Designing a nanobody against a KH type-2 domain-containing protein

The target is a KH type-2 domain-containing protein from Candidatus Woesebacteria, or possibly one domain of it. Its site combines a helical face with neighbouring strands and loops. All structures and outcomes here are computed rather than measured, and real binding may differ.

Target sequence: MKDFLDFMLKNIISDGYEIEEVEEEGRLNLNVSVDKDKVGLVIGKGGRIIQAIQDLVRVKARLENKFVYVNVKER

Starting nanobody: QVQLVESGGGLVQAGDSLRLSCAASGRTSGNVEIGWFRQAPGKERERVASILTRSGSIDYADSVKGRFTISRDNAKRTLYLQMNTLKPEDTAVYYCAAQDNYGKVYWGQGTQVTVSS

This is the structural model for those sequences.
Amino acid sequence: MKDFLDFMLKNIISDGYEIEEVEEEGRLNLNVSVDKDKVGLVIGKGGRIIQAIQDLVRVKARLENKFVYVNVKER
Amino acid sequence: QVQLVESGGGLVQAGDSLRLSCAASGRTSGNVEIGWFRQAPGKERERVASILTRSGSIDYADSVKGRFTISRDNAKRTLYLQMNTLKPEDTAVYYCAAQDNYGKVYWGQGTQVTVSS
Repeated sequence: MKDFLDFMLKNIISDGYEIEEVEEEGRLNLNVSVDKDKVGLVIGKGGRIIQAIQDLVRVKARLENKFVYVNVKER
Repeated sequence: QVQLVESGGGLVQAGDSLRLSCAASGRTSGNVEIGWFRQAPGKERERVASILTRSGSIDYADSVKGRFTISRDNAKRTLYLQMNTLKPEDTAVYYCAAQDNYGKVYWGQGTQVTVSS
């Protein structure tokens, strides 16, 4: 899942982020640390970008029999 | 907290049908994904069928396509799995699960389905 998310983020902000993949309690967490000046681009107006990212990773995660969630924080 | 309770499991013969129900209770902010999973002894838990609630997109594991149907009744907060043409390899504990808008995942206790030849 990490590589799929990385592909999407590269197309949005190119750099300025890190992804950590952690599984807990049947959920795959994709923890994204994003530079302050780029957080708004990842979130998007009204959360529209991050919601689209969540939806796309959920489609991919179906193939891996897991729930997934993308956590975004500022670094 | 959300609670999920499965029912409808049992012992049946190959070729039979069963309908599983999953009743939700407790406070929720809404779900982004709901579905059925199963785990046979000595095997990893696998997704059987799921609904992505925003799009309504439904997906099935290849092993159950054409035989199982997932559905829901939002007013009753109930998820169903209609299982037709059951096979011995469908023997497992079946779980319903949901993920809410904040990413939290809720699992039911499971219901045993046993299919004898």

Residues are numbered sequentially along each chain, not by an antibody scheme. Of the nanobody's binding loops, CDR2 initially meets the target's helix at Q51, D55, R58 and R62. CDR1, CDR3 and the framework gather around target F67, and CDR3 also reaches target R27 and V68. Each candidate mutates the working design, the best nanobody so far, and is compared with it.

Is the G30S candidate predicted to bind more strongly? No, it appears comparable. Neither glycine nor serine at this CDR1 position keeps a steady hold on the target, so the added hydroxyl has no evident partner there. Glycine stays.

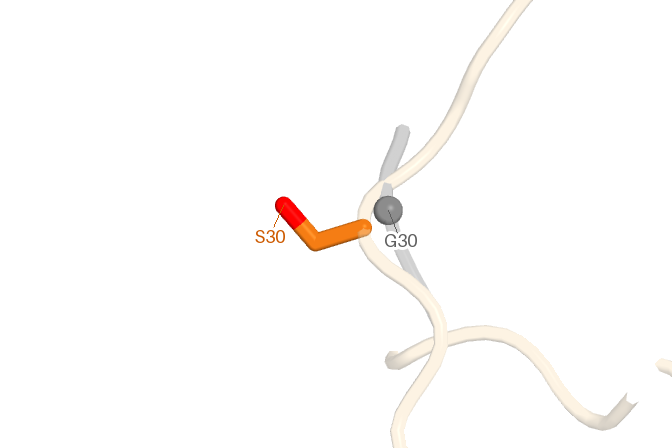
G30S, with no target residue near enough to draw; close-ups show old side chains in gray, new ones in orange and target residues in blue. Throughout, dashed lines are the polar contacts of just the one model drawn; a bond that most other predictions lack is treated as absent in the text.

Would you agree that S55V makes a better binder? The prediction agrees, and V55 joins the working design. Neither side chain at this CDR2 position makes a lasting contact in this comparison. Nearby, binder L52 gains packing against target V59 and binder R54 against target D55. Target R62 loses a hydrogen bond from binder S50, but also the close like charge of binder R47. The benefit may come indirectly, from how the loop sits.

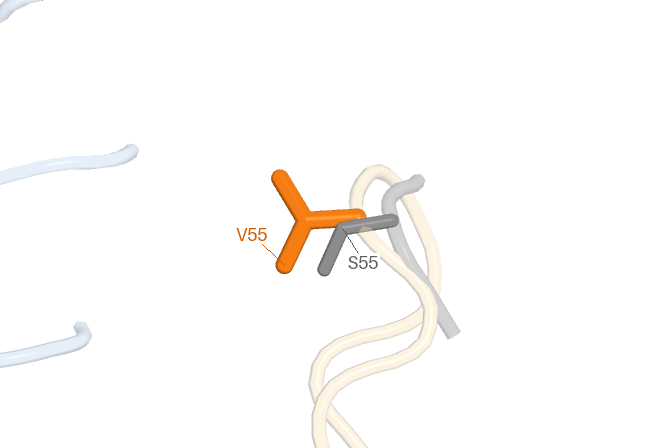
S55V, with no target residue close enough to show.

Is E33D/Y102N likely to harm binding? No, it is predicted to help, and both mutations are kept. In CDR1, the shorter aspartate rests against target F67 as glutamate did. In CDR3, tyrosine only grazed target Y69, and asparagine grazes target R27 and Y69. These contacts do not explain the gain, and this candidate cannot assign it to either mutation.

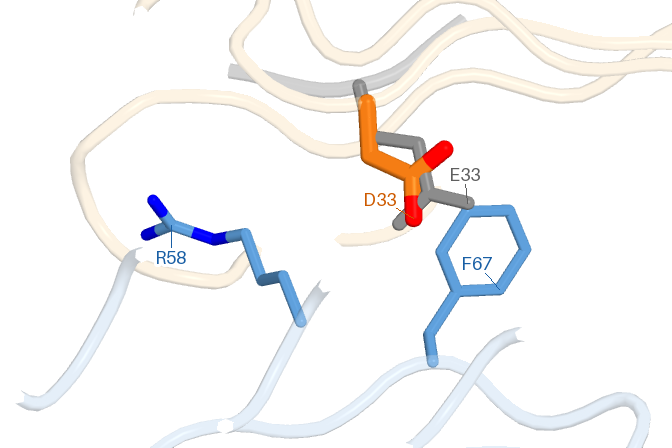
E33D beside target R58 and F67.

Does N31L make the nanobody less effective at binding? No, it is modelled as more effective, and L31 is carried forward. This CDR1 residue changes from polar to hydrophobic without steadily engaging the target in either form, so the contacts leave the improvement unexplained.

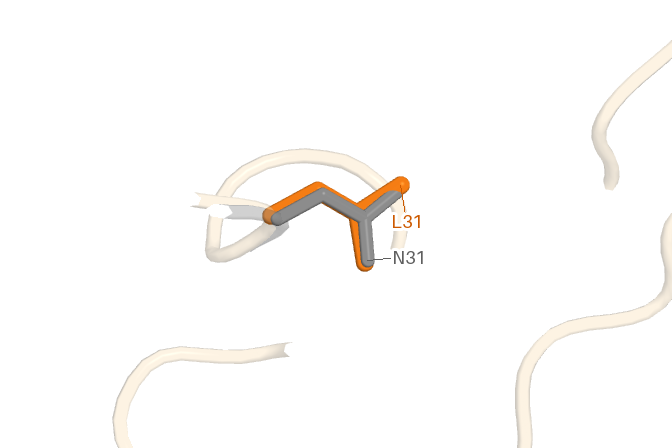
N31L, with no target residue within drawing range.

Is A98S predicted to strengthen binding? No, it looks much the same, and alanine remains. Both small side chains at this CDR3 position only brush target F67, which may be why an extra hydroxyl matters little.

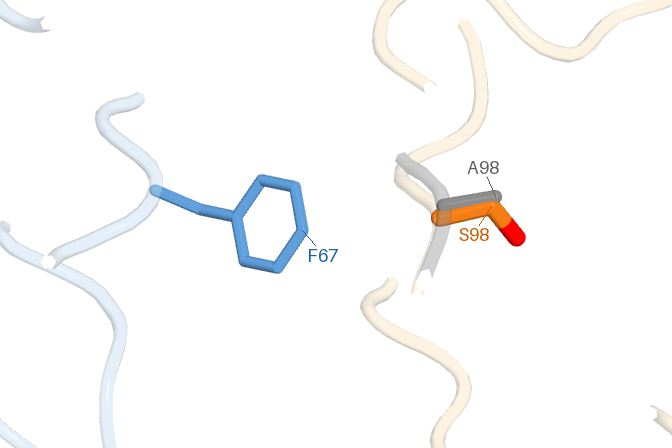
A98S near target F67.

Is it fair to call the S57I candidate a better binder? Yes, it is predicted to bind better and becomes the working design. Serine in CDR2 hydrogen-bonded to target R62 through both backbone and side chain, whereas isoleucine lies against target V59. Elsewhere, binder S50 loses a hydrogen bond to target R62, and binder N101 gains one to target Q51. Covering a hydrophobic spot on the helix plausibly outweighs polar bonds for which water competes.

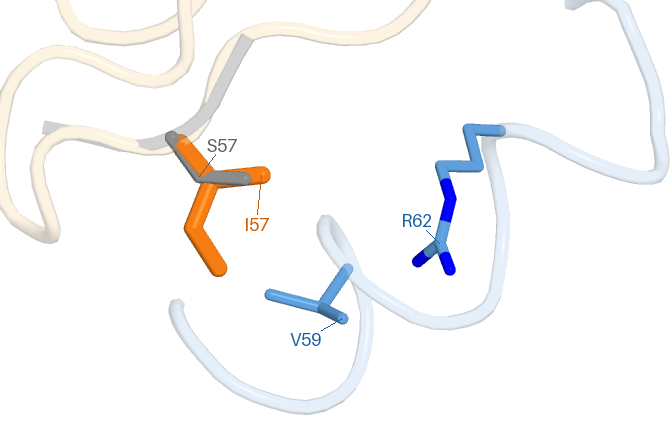
S57I with target V59 and R62.

Is V105W likely to be harmful? Yes, predicted binding is far worse, so valine stays. This CDR3 valine nestles against target R27 and F67. With tryptophan, the nanobody cannot be placed on the target with confidence, leaving no new contacts to interpret. A reasonable inference is that the large indole ring does not fit a space that suits valine.

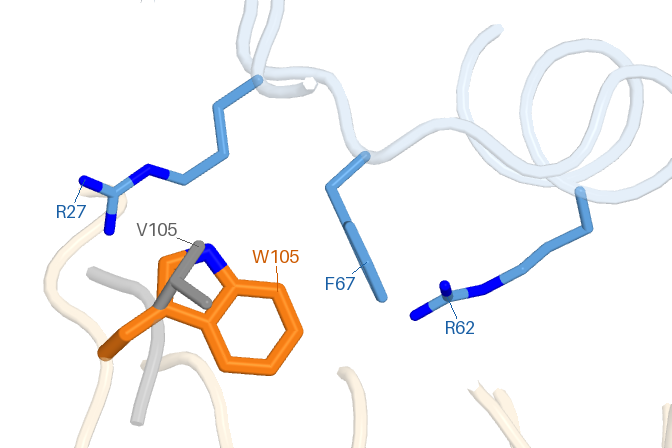
V105W with target R27, R62 and F67.

Does D59S leave the binder less effective? No, it is expected to be about equally effective, and aspartate is retained. In the working design this CDR2 residue forms a salt bridge with target R62. Serine hydrogen-bonds to the same arginine and packs against it and target L63, which may compensate for the lost charge pairing.

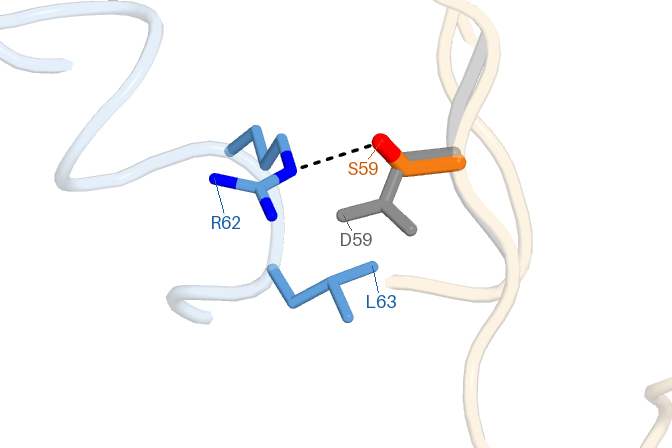
D59S beside target R62 and L63.

Is the combination G30S/A98S predicted to bind more strongly? No, it appears comparable, and neither mutation is kept. Binder position 30 still lacks a stable contact, and position 98 still skims target F67. Binder R47 gains packing with target L63 and binder Q99 a hydrogen bond to target R58, while binder N101 loses its bond to target Q51. These shifts may roughly cancel.

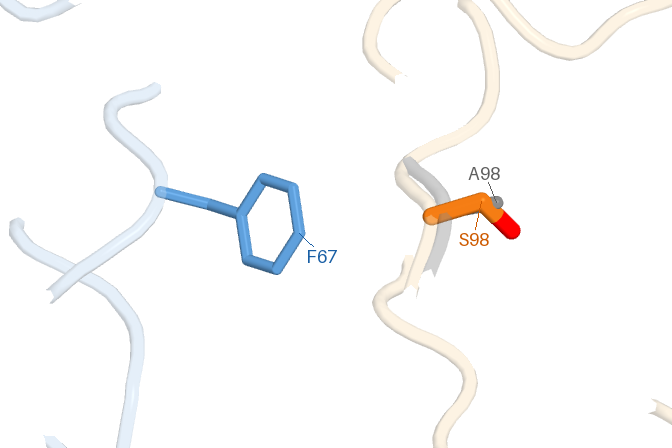
A98S from the paired candidate, with target F67.

Would you agree that G103H/K104R improves on the working design? The prediction disagrees: binding is far worse, and the pair is dropped. In CDR3, histidine preserves glycine's backbone hydrogen bond to target R27 and adds a hydrogen bond to target R58 and packing against target Y69. Arginine, like lysine before it, hardly reaches target R27.

Elsewhere, binder Q99 gains a bond to target R58 and binder R54 is no longer close to that like charge, but the bond from binder N101 to target Q51 disappears. The contacts do not readily explain so large a loss. Glycine may permit a loop shape that histidine strains, though neither mutation is tested alone.

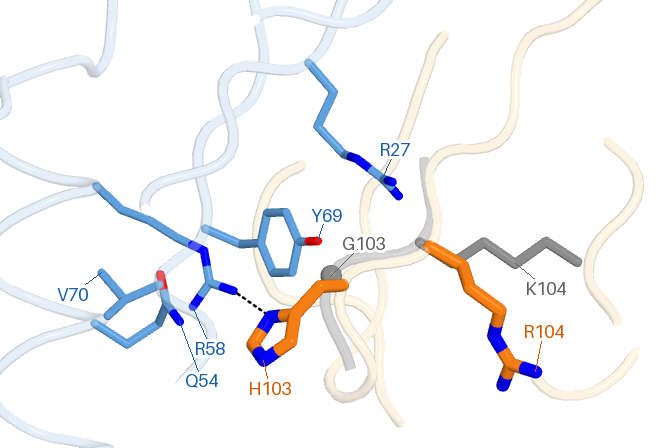
G103H/K104R with target R27, Q54, R58, Y69 and V70.

Is R54K likely to hurt binding? Yes, it is predicted to be harmful, and arginine stays. This CDR2 arginine lies along target Q51 and D55 and forms a salt bridge with the latter, despite the nearby positive charge of target R58. Lysine keeps the salt bridge and the like-charge neighbour but loses the packing on target Q51, while binder L52 loses its packing on target R58. Charge alone seems insufficient, and arginine's broad, flat end probably fits the helix better.

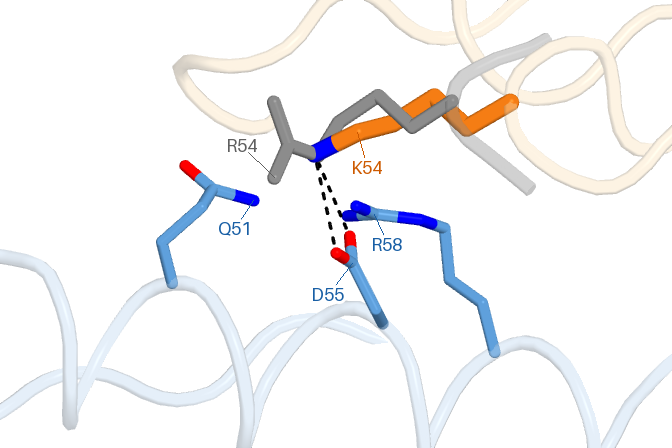
R54K with target Q51, D55 and R58.

Does D33E/R54S render the binder less effective? Yes, far less in the prediction, so neither mutation is adopted. Glutamate at binder position 33 touches target F67 just as aspartate does. Serine at position 54 offers only a hydrogen bond to target D55 in place of arginine's salt bridge and packing, and binder N101 loses its bond to target Q51. The visible losses point toward position 54, but this candidate alone cannot divide the blame.

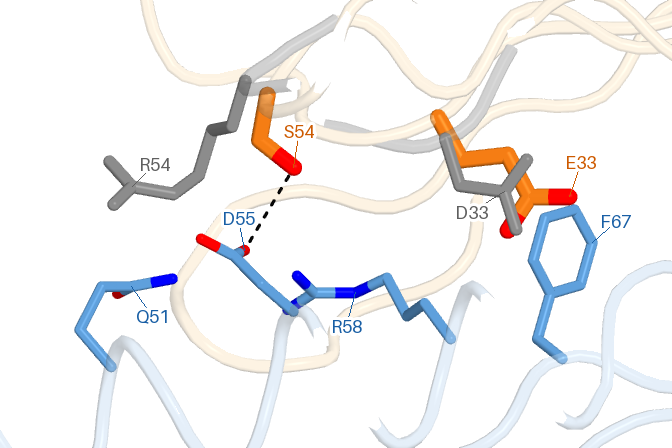
D33E/R54S with target Q51, D55, R58 and F67.

Is K104E expected to tighten binding? No, it appears comparable, and lysine remains. Reversing this CDR3 charge might seem attractive near target R27, but both side chains make only glancing contact with it, probably too little for charge to count.

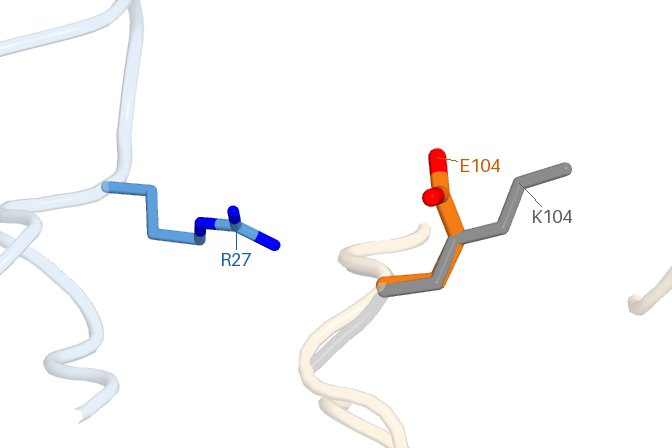
K104E near target R27.

Could R54S on its own be called an improvement? No, it is predicted to bind worse and is set aside. Serine again reduces arginine's packing and salt bridge to a hydrogen bond with target D55. Binder N101 loses its bond to target Q51, although binder Q99 gains one to target R58. The decline is smaller than with D33E/R54S, suggesting that the shorter aspartate at binder position 33 helps, at least alongside this serine.

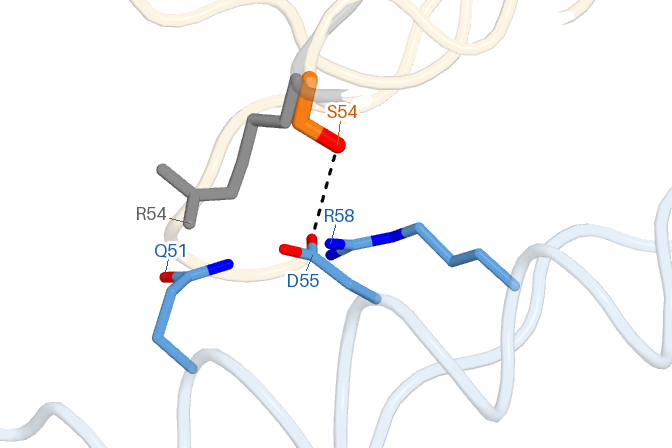
R54S with target Q51, D55 and R58.

Is L52K/N101I likely to damage binding? Yes, computed binding is weaker, and the working design stands. In CDR2, leucine rests on target R58 and V59. Lysine keeps the first contact but leaves the valine for target R62, packing against it and hydrogen-bonding to its backbone. In CDR3, isoleucine replaces asparagine's hydrogen bond to target Q51 with packing. A positive charge among arginines, lost hydrophobic contact or the missing hydrogen bond could each contribute.

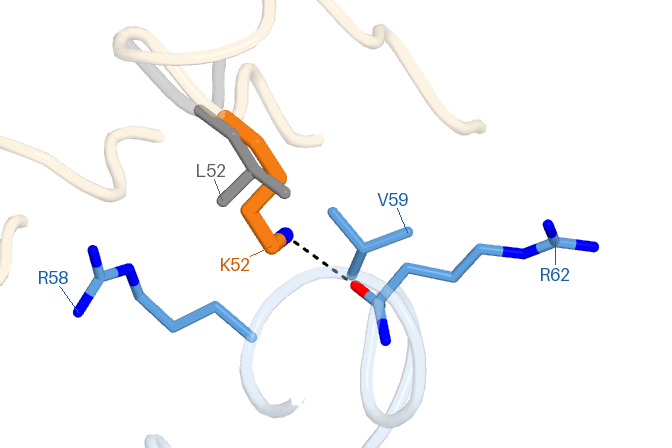
L52K with target R58, V59 and R62.

Does L52I/R54G make the nanobody less effective? Yes, it is modelled as far less effective and is not kept. Isoleucine, branched nearer the backbone than leucine, retains target R58 but loses target V59. Glycine has no side chain to replace arginine's contacts with target Q51 and D55, and binder N101 also lets go of that glutamine. Together the mutations appear to loosen CDR2's grip on the helix, in unknown shares.

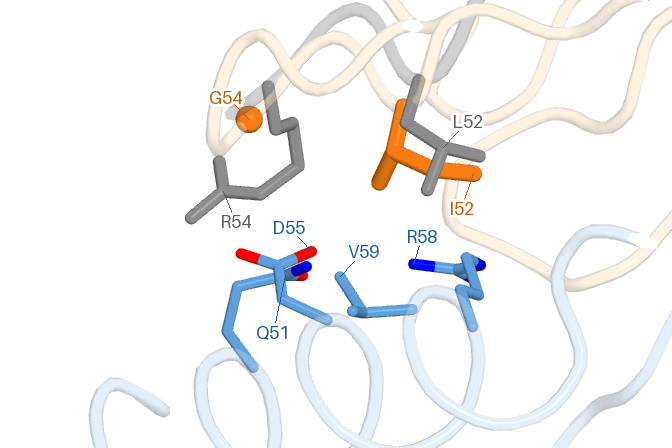
L52I/R54G with target Q51, D55, R58 and V59.

Is the L52N candidate predicted to bind more strongly? No, it appears to bind far more weakly, so leucine stays. Where leucine sits against target R58 and V59, asparagine merely grazes them and target D55. Binder R47 gains packing on target N65, while binder N101 loses its bond to target Q51. The two side chains have similar branching, so the result suggests that this spot needs leucine's hydrophobic surface.

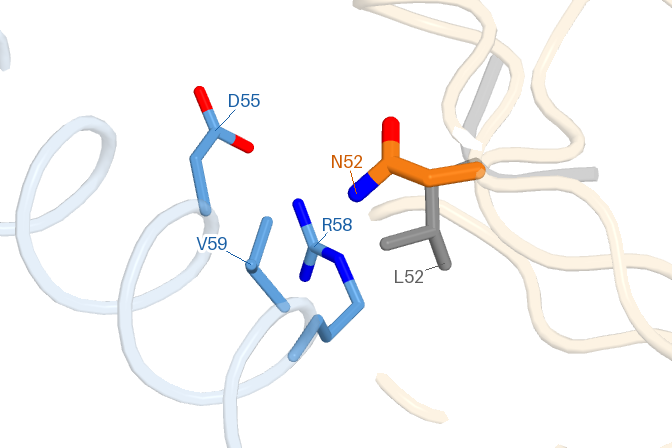
L52N with target D55, R58 and V59.

The best design overall carries N31L/E33D/S55V/S57I/Y102N. It is predicted to bind far better than the starting nanobody, with a confidently modelled interface.

Final nanobody: QVQLVESGGGLVQAGDSLRLSCAASGRTSGLVDIGWFRQAPGKERERVASILTRVGIIDYADSVKGRFTISRDNAKRTLYLQMNTLKPEDTAVYYCAAQDNNGKVYWGQGTQVTVSS

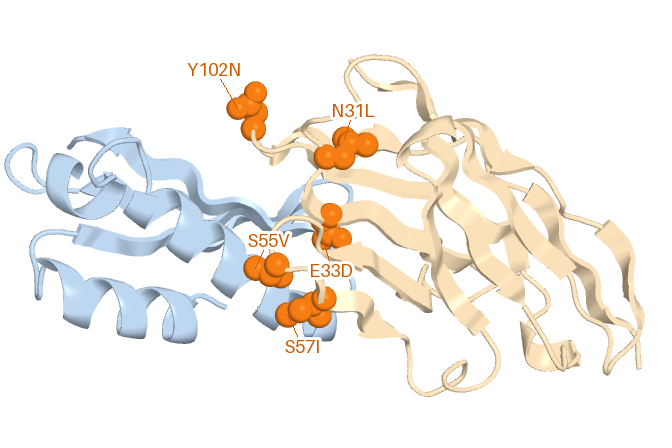
The whole final complex, with the target in pale blue, the binder in pale orange and side chains that differ from the start as orange spheres.

Against the target's helix, the predictions favor hydrophobic packing beside a well-fitted salt bridge. Binder L52 and I57 cover target V59, while binder R54 pairs with target D55 and lies against target Q51. Binder V55 also packs against target D55 in the final model. Binder N101 hydrogen-bonds to target Q51, a bond missing from many weaker candidates but also from a comparable one. Binder position 59 can meet target R62 with either aspartate or serine.

On the strands, the favored design surrounds target F67 with binder D33, F37, A97, Q99, V105 and W107, while the backbone of binder G103 bonds to target R27. Leucine at binder position 31 is favored without a clear contact to explain it, and the separate value of binder N102 is unknown. The single mutations tried at binder positions 30, 98 and 104 make little difference. The predictions argue against a polar residue at binder position 52, replacing binder R54 even with lysine, tryptophan's bulk at position 105, and the G103H/K104R pair.